A nanobody against an Actinomycetes helix-turn-helix transcriptional regulator

The target is a helix-turn-helix transcriptional regulator from Actinomycetes, possibly a single domain of it: MEALATEWRIRTRNRSAAGVRELLGLLSDQGFAWRDLARMIGVSVPAIQKWRRGEKASGENRLKLAGLVAAIDLIAAQFQIQDIESWFEMPLLDGAPVTPIDLWSDNQAFLVLEFASGHLDPETALGRFDPTWRETYDSQFATVRGQDGYLSIRPKGQQ

The starting nanobody is: QVQLVESGGGLVQVGGSLRLSCVVSGSISEILSMGWYRQAPGKRREMVADINMLDLTKYAGSVKGRFTISRDNAKKTSYLQMNNVKPEDTGVYYCRLLSGDTYWGQGTQVTVSS

Predicted starting complex, target first:
């Protein structure tokens, strides 16, 4: 975690030299929807569109964009994840609809990076994010093994 | 042993202000983020505010513009300034620390009365 934090800090500083339009272009090229980017940065979609048209972002918002691009760069360079945008949309664990977008949106870049590294299992990542996640999600659904051996999720009233 | 101790909770009138503090004791590695979460009865724990090692902040939409998170690394302390509080702000507020692992405080009750 400390090594990932140092790497992310350095990469973020390097990316912060880029303008906001360039940073948004890189994220759009990865396939991120503007609504998801707005949520991850903590701004409105209209704010994103103004930046696309050439308006300057605040230094803090530009640094947030640089940090997200830097995280994607780190993931691409060091971890074996293809289609990083699709990975950001996938739940950490079946039955708990928490995604890397959700983690990032709650300012948890380091949980995203550690999970991407493969060193953090999904239940531990969820527990670090929300220690009550089992009560929140397991109380509404049950995991069942189907005839094909795959796990599936049912509301508790339909086991 | 790492411990997080919240203080500053209590009863506050609608429109009033409170300041929560969270002091970290024990030996910790680099502080990666400090945050405040809240939980109302029957609801999930939700993020209220977080500040990371780059001093970048995030807020829940329901508190943006009213609450401010800050930290003092020398004192290993985070603060949540709660202004213009509303009834929906009632709940138990938990301090969260990410430093090698994730640590949680025991919680402090905030009750907003009309």
């Amino acid at each position: 975690m400390e090594a990932l934090a140092t790497e992310w800090r350095i990469r973020t500083r390097n990316r912060s030299a880029a303008g906001v339009r360039e940073l948004l272009g890189l994220l759009s090229d990865q396939g991120f929807a503007w609504r998801d980017l707005a949520r991850m940065i903590g701004v409105s979609v209209p704010a994103i569109q103004k930046w696309r048209r050439g308006e300057k972002a605040s230094g803090e918002n530009r640094l947030k964009l640089a940090g997200l691009v830097a995280a994607i760069d780190l993931i691409a360079a060091q971890f074996q994840i293809q289609d990083i945008e699709s990975w950001f949309e996938m739940p950490l664990l079946d039955g708990a609809p928490v995604t890397p977008i959700d983690l990032w949106s709650d300012n948890q870049a380091f949980l995203v990076l550690e999970f991407a590294s493969g060193h953090l299992d999904p239940e531990t990542a969820l527990g670090r994010f929300d220690p009550t996640w089992r009560e929140t999600y397991d109380s509404q659904f049950a995991t069942v093994r189907g005839q094909d051996g795959y796990l599936s999720i049912r509301p508790k009233g339909q086991q | 042993q790492v411990q997080l101790v919240e203080s500053g909770g209590g009863l506050v009138q609608v429109g009033g202000s409170l300041r929560l503090s969270c002091v970290v004791s024990g030996s910790i590695s680099e502080i990666l983020s400090m945050g405040w979460y809240r939980q109302a009865p029957g609801k999930r724990r939700e993020m209220v505010a977080d500040i990371n090692m780059l001093d970048l902040t995030k807020y829940a939409g329901s508190v943006k513009g009213r609450f401010t998170i800050s930290r003092d690394n020398a004192k290993k302390t985070s603060y949540l300034q709660m202004n213009n509080v509303k009834p929906e702000d009632t709940g138990v507020y938990y301090c969260r620390l990410l430093s090698g692992d994730t640590y949680w405080g025991q919680g402090t009750q905030v009750t907003v009365s009309s």

The site on the target takes in an N-terminal helix (E2 to R13), helical patches around I41, L63 and F110, a loop bearing N107 and Q108, and the stretch from R128 to T136. All the nanobody's CDRs and part of its framework meet it. Residues are numbered sequentially along each chain, without an antibody numbering scheme.

All structures and effects here come from a prediction model and are not measured, so real binding may differ. Each trial makes substitutions in the parent, the best nanobody so far, and is compared with it.

What happens with D50→E and R96→H? Predicted affinity is far lower. In the parent, D50 in CDR2 hydrogen-bonds to the target's N107, while R96 in CDR3 bonds to its Q108 and R128 backbone. The variant has no reliable pose. A longer acid and a shorter base could each upset these bonds, and their effects cannot be separated.

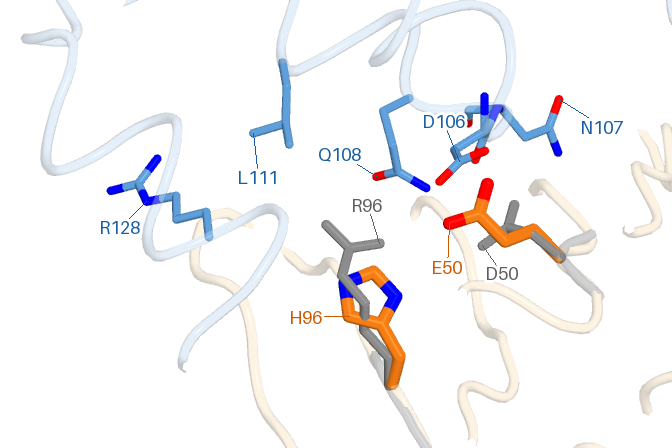
D50→E and R96→H, laid onto the parent's pose near N107, Q108 and R128, with old side chains gray, new ones orange and target residues blue. These views use one predicted model apiece and draw its polar contacts as dashes; some don't hold up in repeat predictions, and the text doesn't count them.

What does L54→T do in CDR2? It is computed to be strongly unfavorable. Leucine lies against W8, R9 and T12 on the target's N-terminal helix, and with threonine the model cannot place the nanobody with confidence. A small polar side chain probably covers this surface poorly.

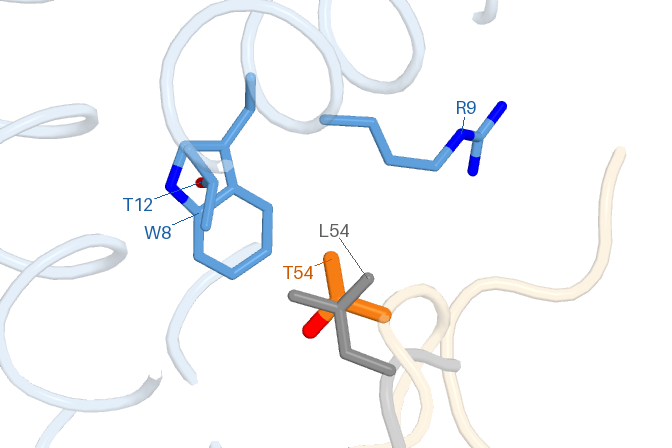
L54→T beside the target's W8, R9 and T12.

How does CDR3 take R96→K with G100→R? The variant is much less likely to bind, by the model. Lysine keeps the bond to the target's R128 backbone but drops the one to Q108, perhaps because it lacks arginine's broad hydrogen-bonding head. Position 100 only grazes the target either way. The nanobody's K58 also loses the target's M40 and I41, and neither substitution can be blamed alone.

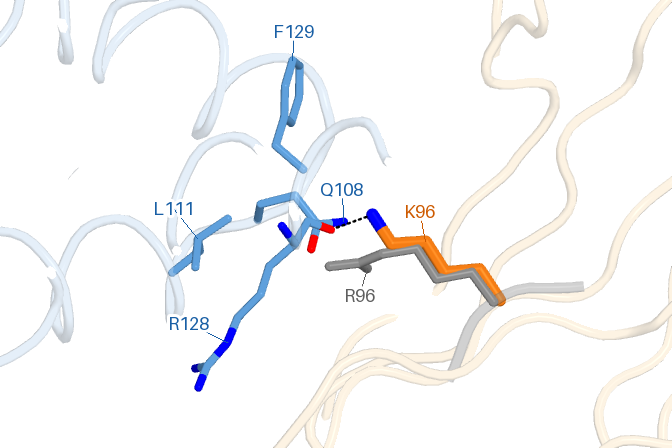
R96→K near the target's Q108, L111 and R128.

What comes of N52→M with R96→N? Predicted binding is sharply reduced, and no dependable pose emerges. N52 in CDR2 only brushes the target's W8 and N107. Asparagine at 96 is probably too short to bridge Q108 and R128 as arginine does, though the methionine may contribute to the loss.

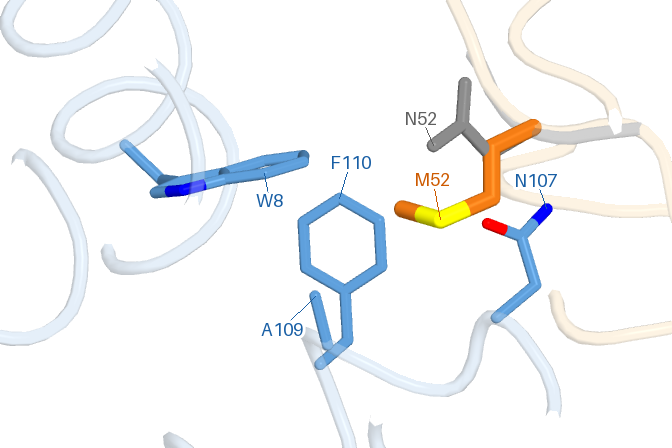
N52→M, laid onto the parent's pose near the target's W8, N107 and F110.

What about S29→T together with L54→F? The pair is expected to hurt badly. S29 in CDR1 hydrogen-bonds to the target's E2 in the parent, but the variant's pose is too uncertain to read. Phenylalanine may be too bulky for leucine's place against W8, R9 and T12, although it is not tested alone.

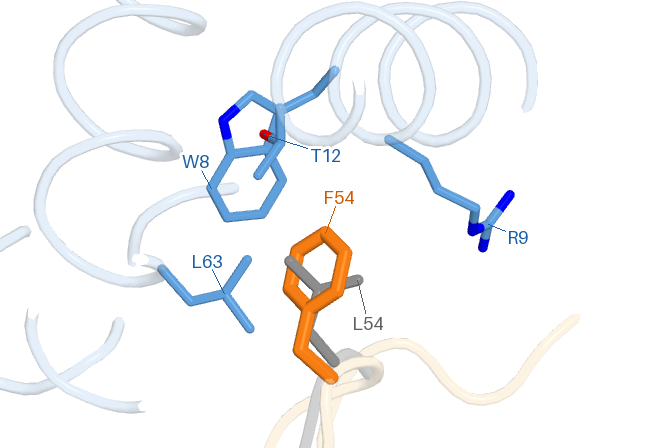
L54→F among the target's W8, R9, T12 and L63.

How does K58→N fare in CDR2? Predicted affinity falls a long way, with no trustworthy pose. The parent's lysine rests on the target's I41 and N107 and bonds to the backbone of its M40 and W104. Asparagine, short and uncharged, presumably cannot reach those backbone oxygens.

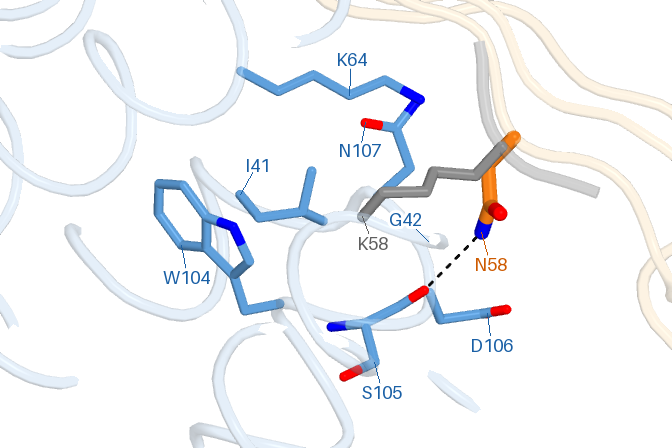
K58→N near the target's I41, W104 and N107.

What follows from L98→F and T102→V in CDR3? Predicted binding is improved, and this variant becomes the parent. Leucine touches the target's M1 and F110, whereas phenylalanine lies on F110 and L111, a hydrophobic patch that plausibly suits a ring. Valine rests on the target's R128 as threonine did. The nanobody's D50 adds a backbone bond to N107, while its M53 leaves F110. The gain belongs to the pair.

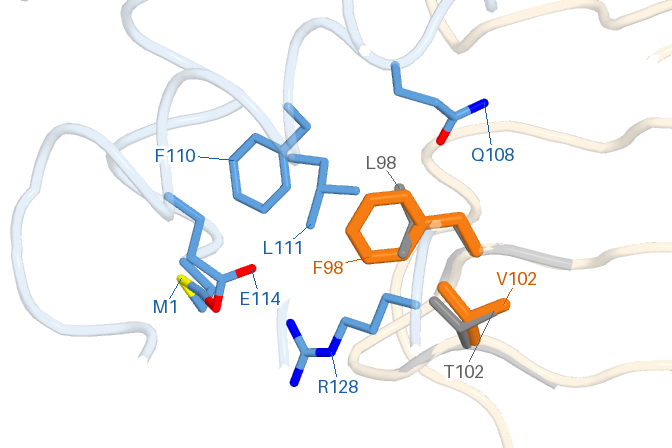
L98→F and T102→V near the target's F110, L111 and R128.

What is the effect of F98→Y with G100→Q? Predicted affinity is higher, and both are carried forward. Tyrosine keeps the ring on the target's F110 and L111 and adds a hydrogen bond to E114. That hydroxyl is a likely source of the gain, since Q100 only skims M1 and R128, but it is not isolated. The nanobody's D50 also gains a bond to Q108, while its R44 loses a salt bridge to D130.

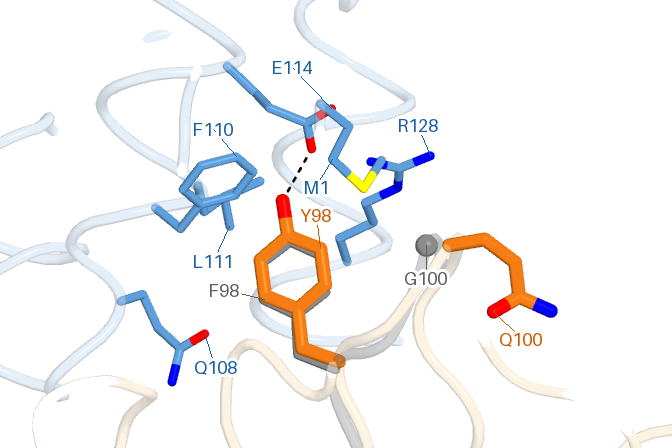
F98→Y and G100→Q near the target's F110, L111, E114 and R128.

What do S99→Y and V102→D bring to CDR3? They are computed to be highly unfavorable. Tyrosine makes new contact with the target's E2, including a hydrogen bond, and aspartate stays against R128 without forming a salt bridge. Meanwhile the nanobody's M47 loses the target's D106, and D50 loses its backbone bond to N107. Gains at the edge may come at the expense of the center.

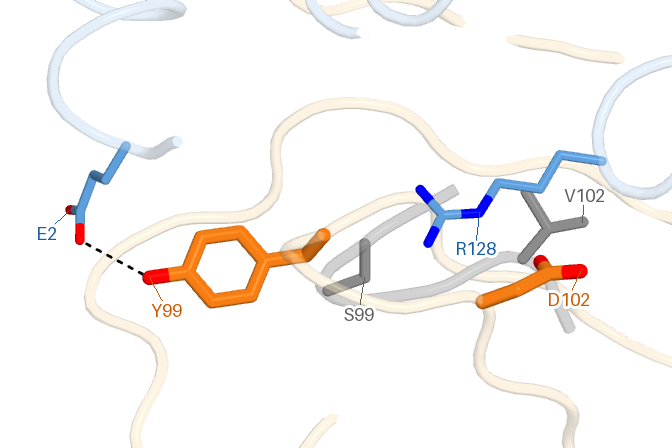
S99→Y and V102→D by the target's E2 and R128.

What does N52→L change in CDR2? The nanobody is more likely to bind, by the model, and leucine joins the parent. Where asparagine hardly met the target, leucine settles against N107 and F110, apparently filling a gap beside the aromatic ring. The nanobody's M53 returns to F110, and its Y37 bonds to Q108 as D50 lets go of it. The earlier loss with methionine here came alongside R96→N, so it says little about this position.

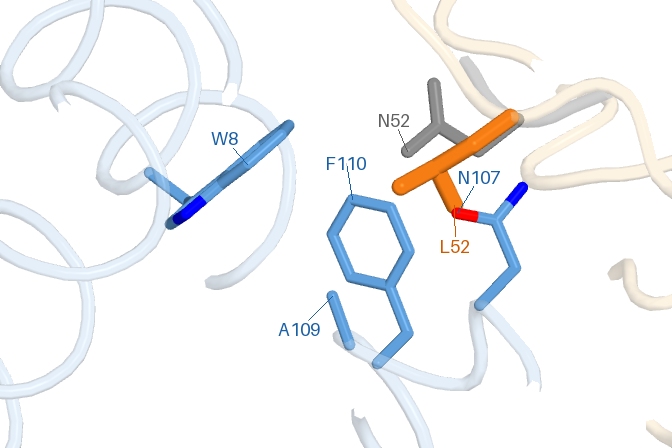
N52→L beside the target's W8, N107 and F110.

How do D50→E and Y98→W perform together? Predicted binding is greatly reduced, and the model finds no convincing pose. Glutamate may overshoot the target's N107, and tryptophan is larger than tyrosine and lacks the hydroxyl that meets E114. Either could be responsible.

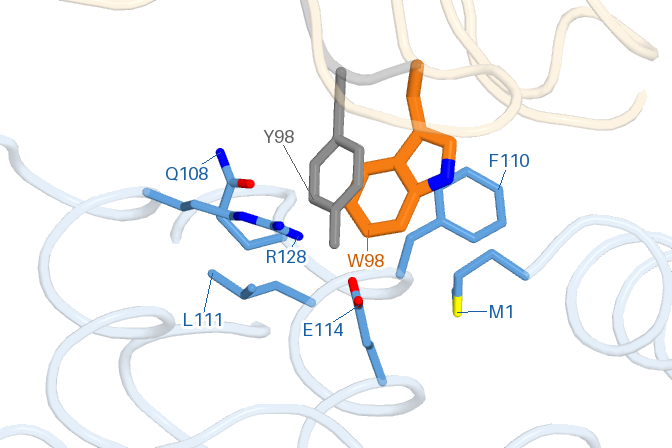
Y98→W near the target's F110, L111 and E114.

What happens in CDR2 with L56→M and T57→H? Predicted binding is essentially unchanged, and the parent stays. Methionine keeps leucine's contacts with the target's L63, K64 and N107 and adds W8. Histidine loses threonine's side-chain bond to E60 but retains the backbone bonds to E60 and K64. Reliance on the backbone may explain this tolerance, or a gain and a loss may cancel.

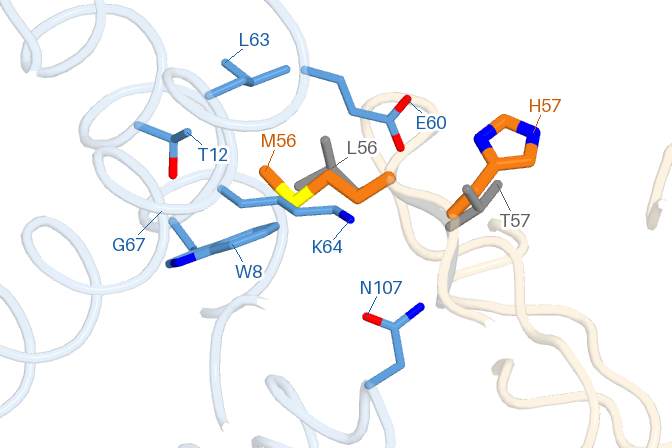
L56→M and T57→H near the target's W8, E60, L63 and K64.

And S29→N with I51→V? Predicted affinity is about level, and neither is kept. By now position 29 in CDR1 scarcely reaches the target's E2, and position 51 in CDR2 only grazes N107. The replacements are just as loosely engaged, which fits the lack of effect.

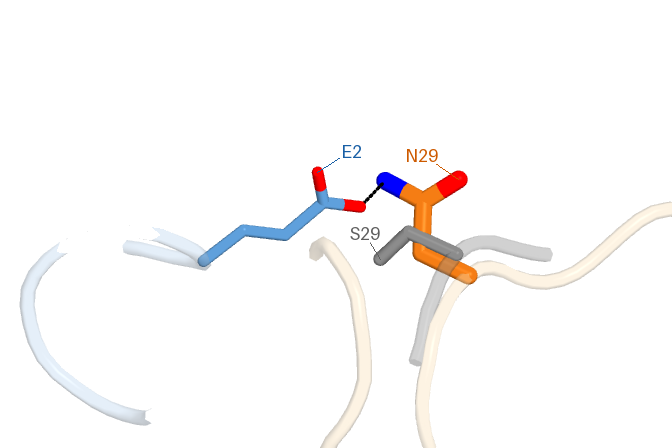
S29→N near the target's E2.

What does the isomer swap L54→I do? It is expected to hurt. Isoleucine still lies on the target's W8 and R9 but misses T12. The nanobody's M53 also loses W8, and T57 loses a backbone bond to E60. Since the two side chains are alike in size and hydrophobicity, the position of the branch seems to matter.

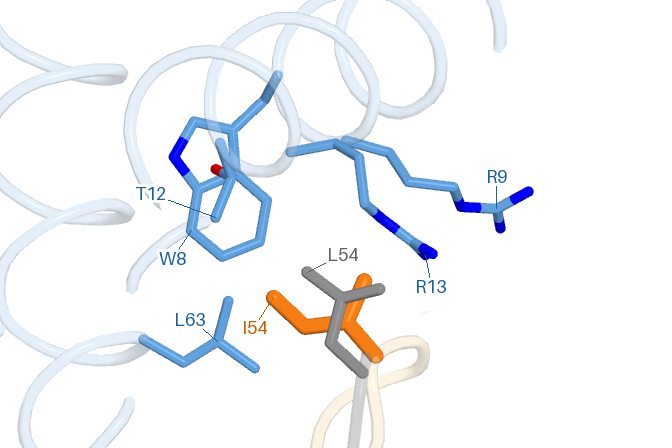
L54→I against the target's W8, R9 and T12.

What is the result of D55→N in CDR2? It is computed to be roughly neutral and is not adopted. Both residues make only glancing contact with the target's E60, so removing the negative charge seems to count for little.

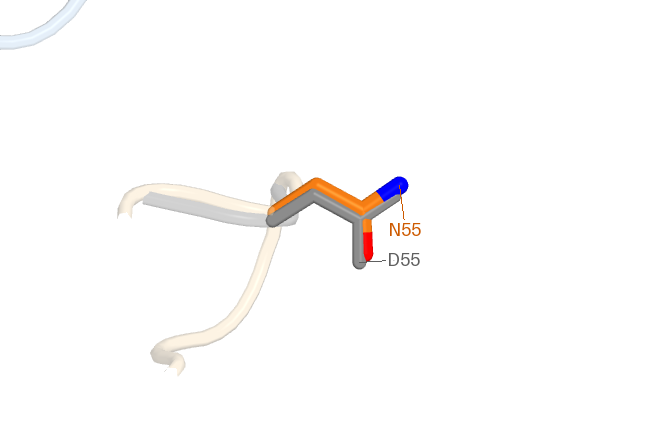
D55→N, with no target residue close enough to be drawn.

What does K58→L do? The variant is far less likely to bind, by the model, and its pose moves. The parent's lysine bonds to the backbone of the target's M40 and S105 and lies along I41, G42 and N107. Leucine touches only the target's K64, and the nanobody's D50 loses its bonds to N107. Taken with the asparagine result, this suggests a need for both length and a charged tip.

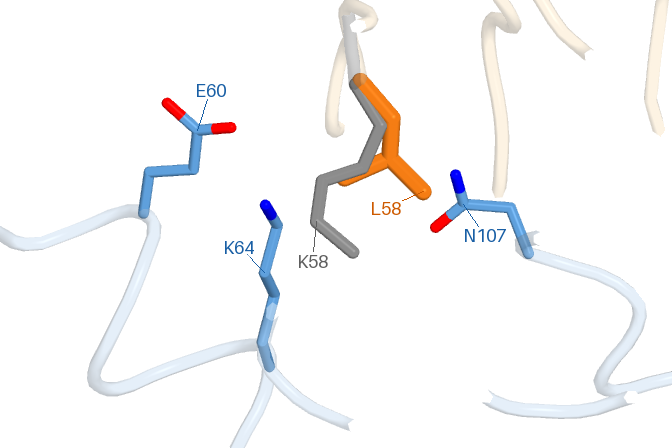
K58→L, with the parent laid onto the new pose, near the target's E60, K64 and N107.

How does D50→I turn out? Predicted affinity is much lower. Isoleucine keeps the backbone bond and close contact with the target's N107 but cannot make aspartate's side-chain hydrogen bond. The nanobody's M47, T57 and K58 each lose contact too, with D106, E60 and I41 respectively. Together with the glutamate variants, this points to a short polar side chain that steadies the surrounding interface.

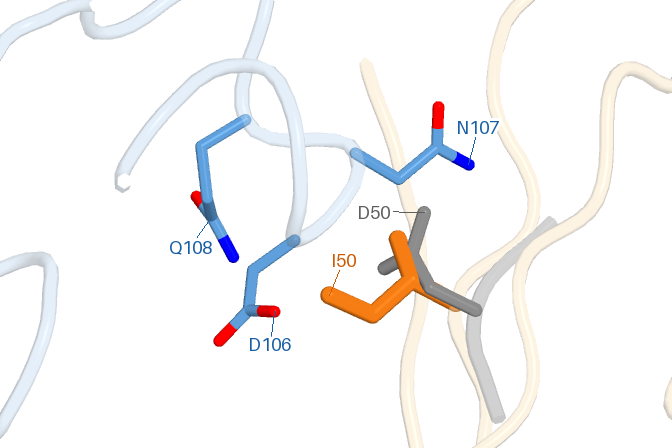
D50→I beside the target's D106, N107 and Q108.

What about L54→I combined with D101→E? Predicted binding is reduced. Isoleucine again misses the target's T12, and glutamate in CDR3 gives up aspartate's salt bridge to R128. L54→I alone is similarly unfavorable, so the cost of losing that bridge is unclear.

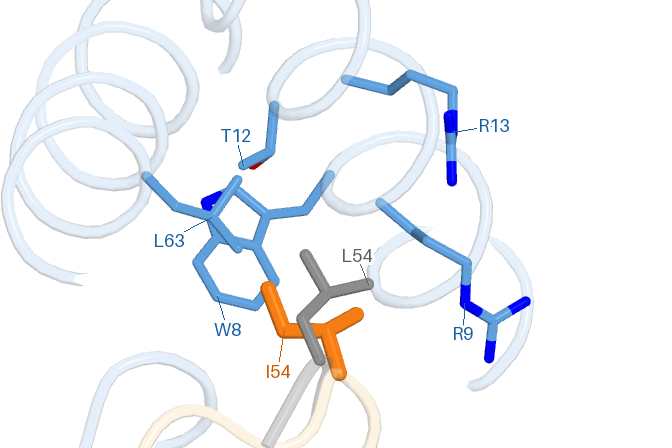
L54→I near the target's W8, R9, T12 and R13.

Which design is best overall? It is the parent formed by N52→L, which differs from the start by N52→L, L98→Y, G100→Q and T102→V. Its predicted affinity is far higher than the starting nanobody's, and its interface is modelled with confidence: QVQLVESGGGLVQVGGSLRLSCVVSGSISEILSMGWYRQAPGKRREMVADILMLDLTKYAGSVKGRFTISRDNAKKTSYLQMNNVKPEDTGVYYCRLYSQDVYWGQGTQVTVSS

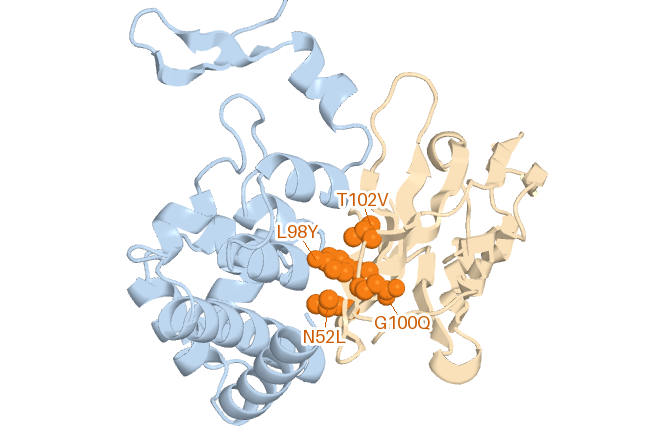
The whole final complex, with the target pale blue, the nanobody pale orange and side chains that differ from the start as orange spheres.

What does this target want from a binder? The predictions favor a CDR2 with aspartate at 50 to bond with the target's N107, lysine at 58 to reach backbone oxygens around M40 and S105, and leucine at 54 to fit against W8, R9 and T12. They also favor hydrophobic cover for the target's F110, from leucine at 52 and a ring at 98, preferably a tyrosine that can reach E114. Arginine at 96, linking the target's Q108 and R128, looks worth keeping, though it is only ever replaced alongside other substitutions. The nanobody's E30 and D101 supply salt bridges to R9 and R128, whose worth is not tested alone.

Nanobody positions 29, 51, 55, 56 and 57 appear to allow some variation, with no predicted gain. The predictions argue against changing the size or branching at 54, removing the long charged side chain at 58, making 50 hydrophobic or, less certainly, longer, and adding contacts at the edge if they loosen the hold on the target's N107.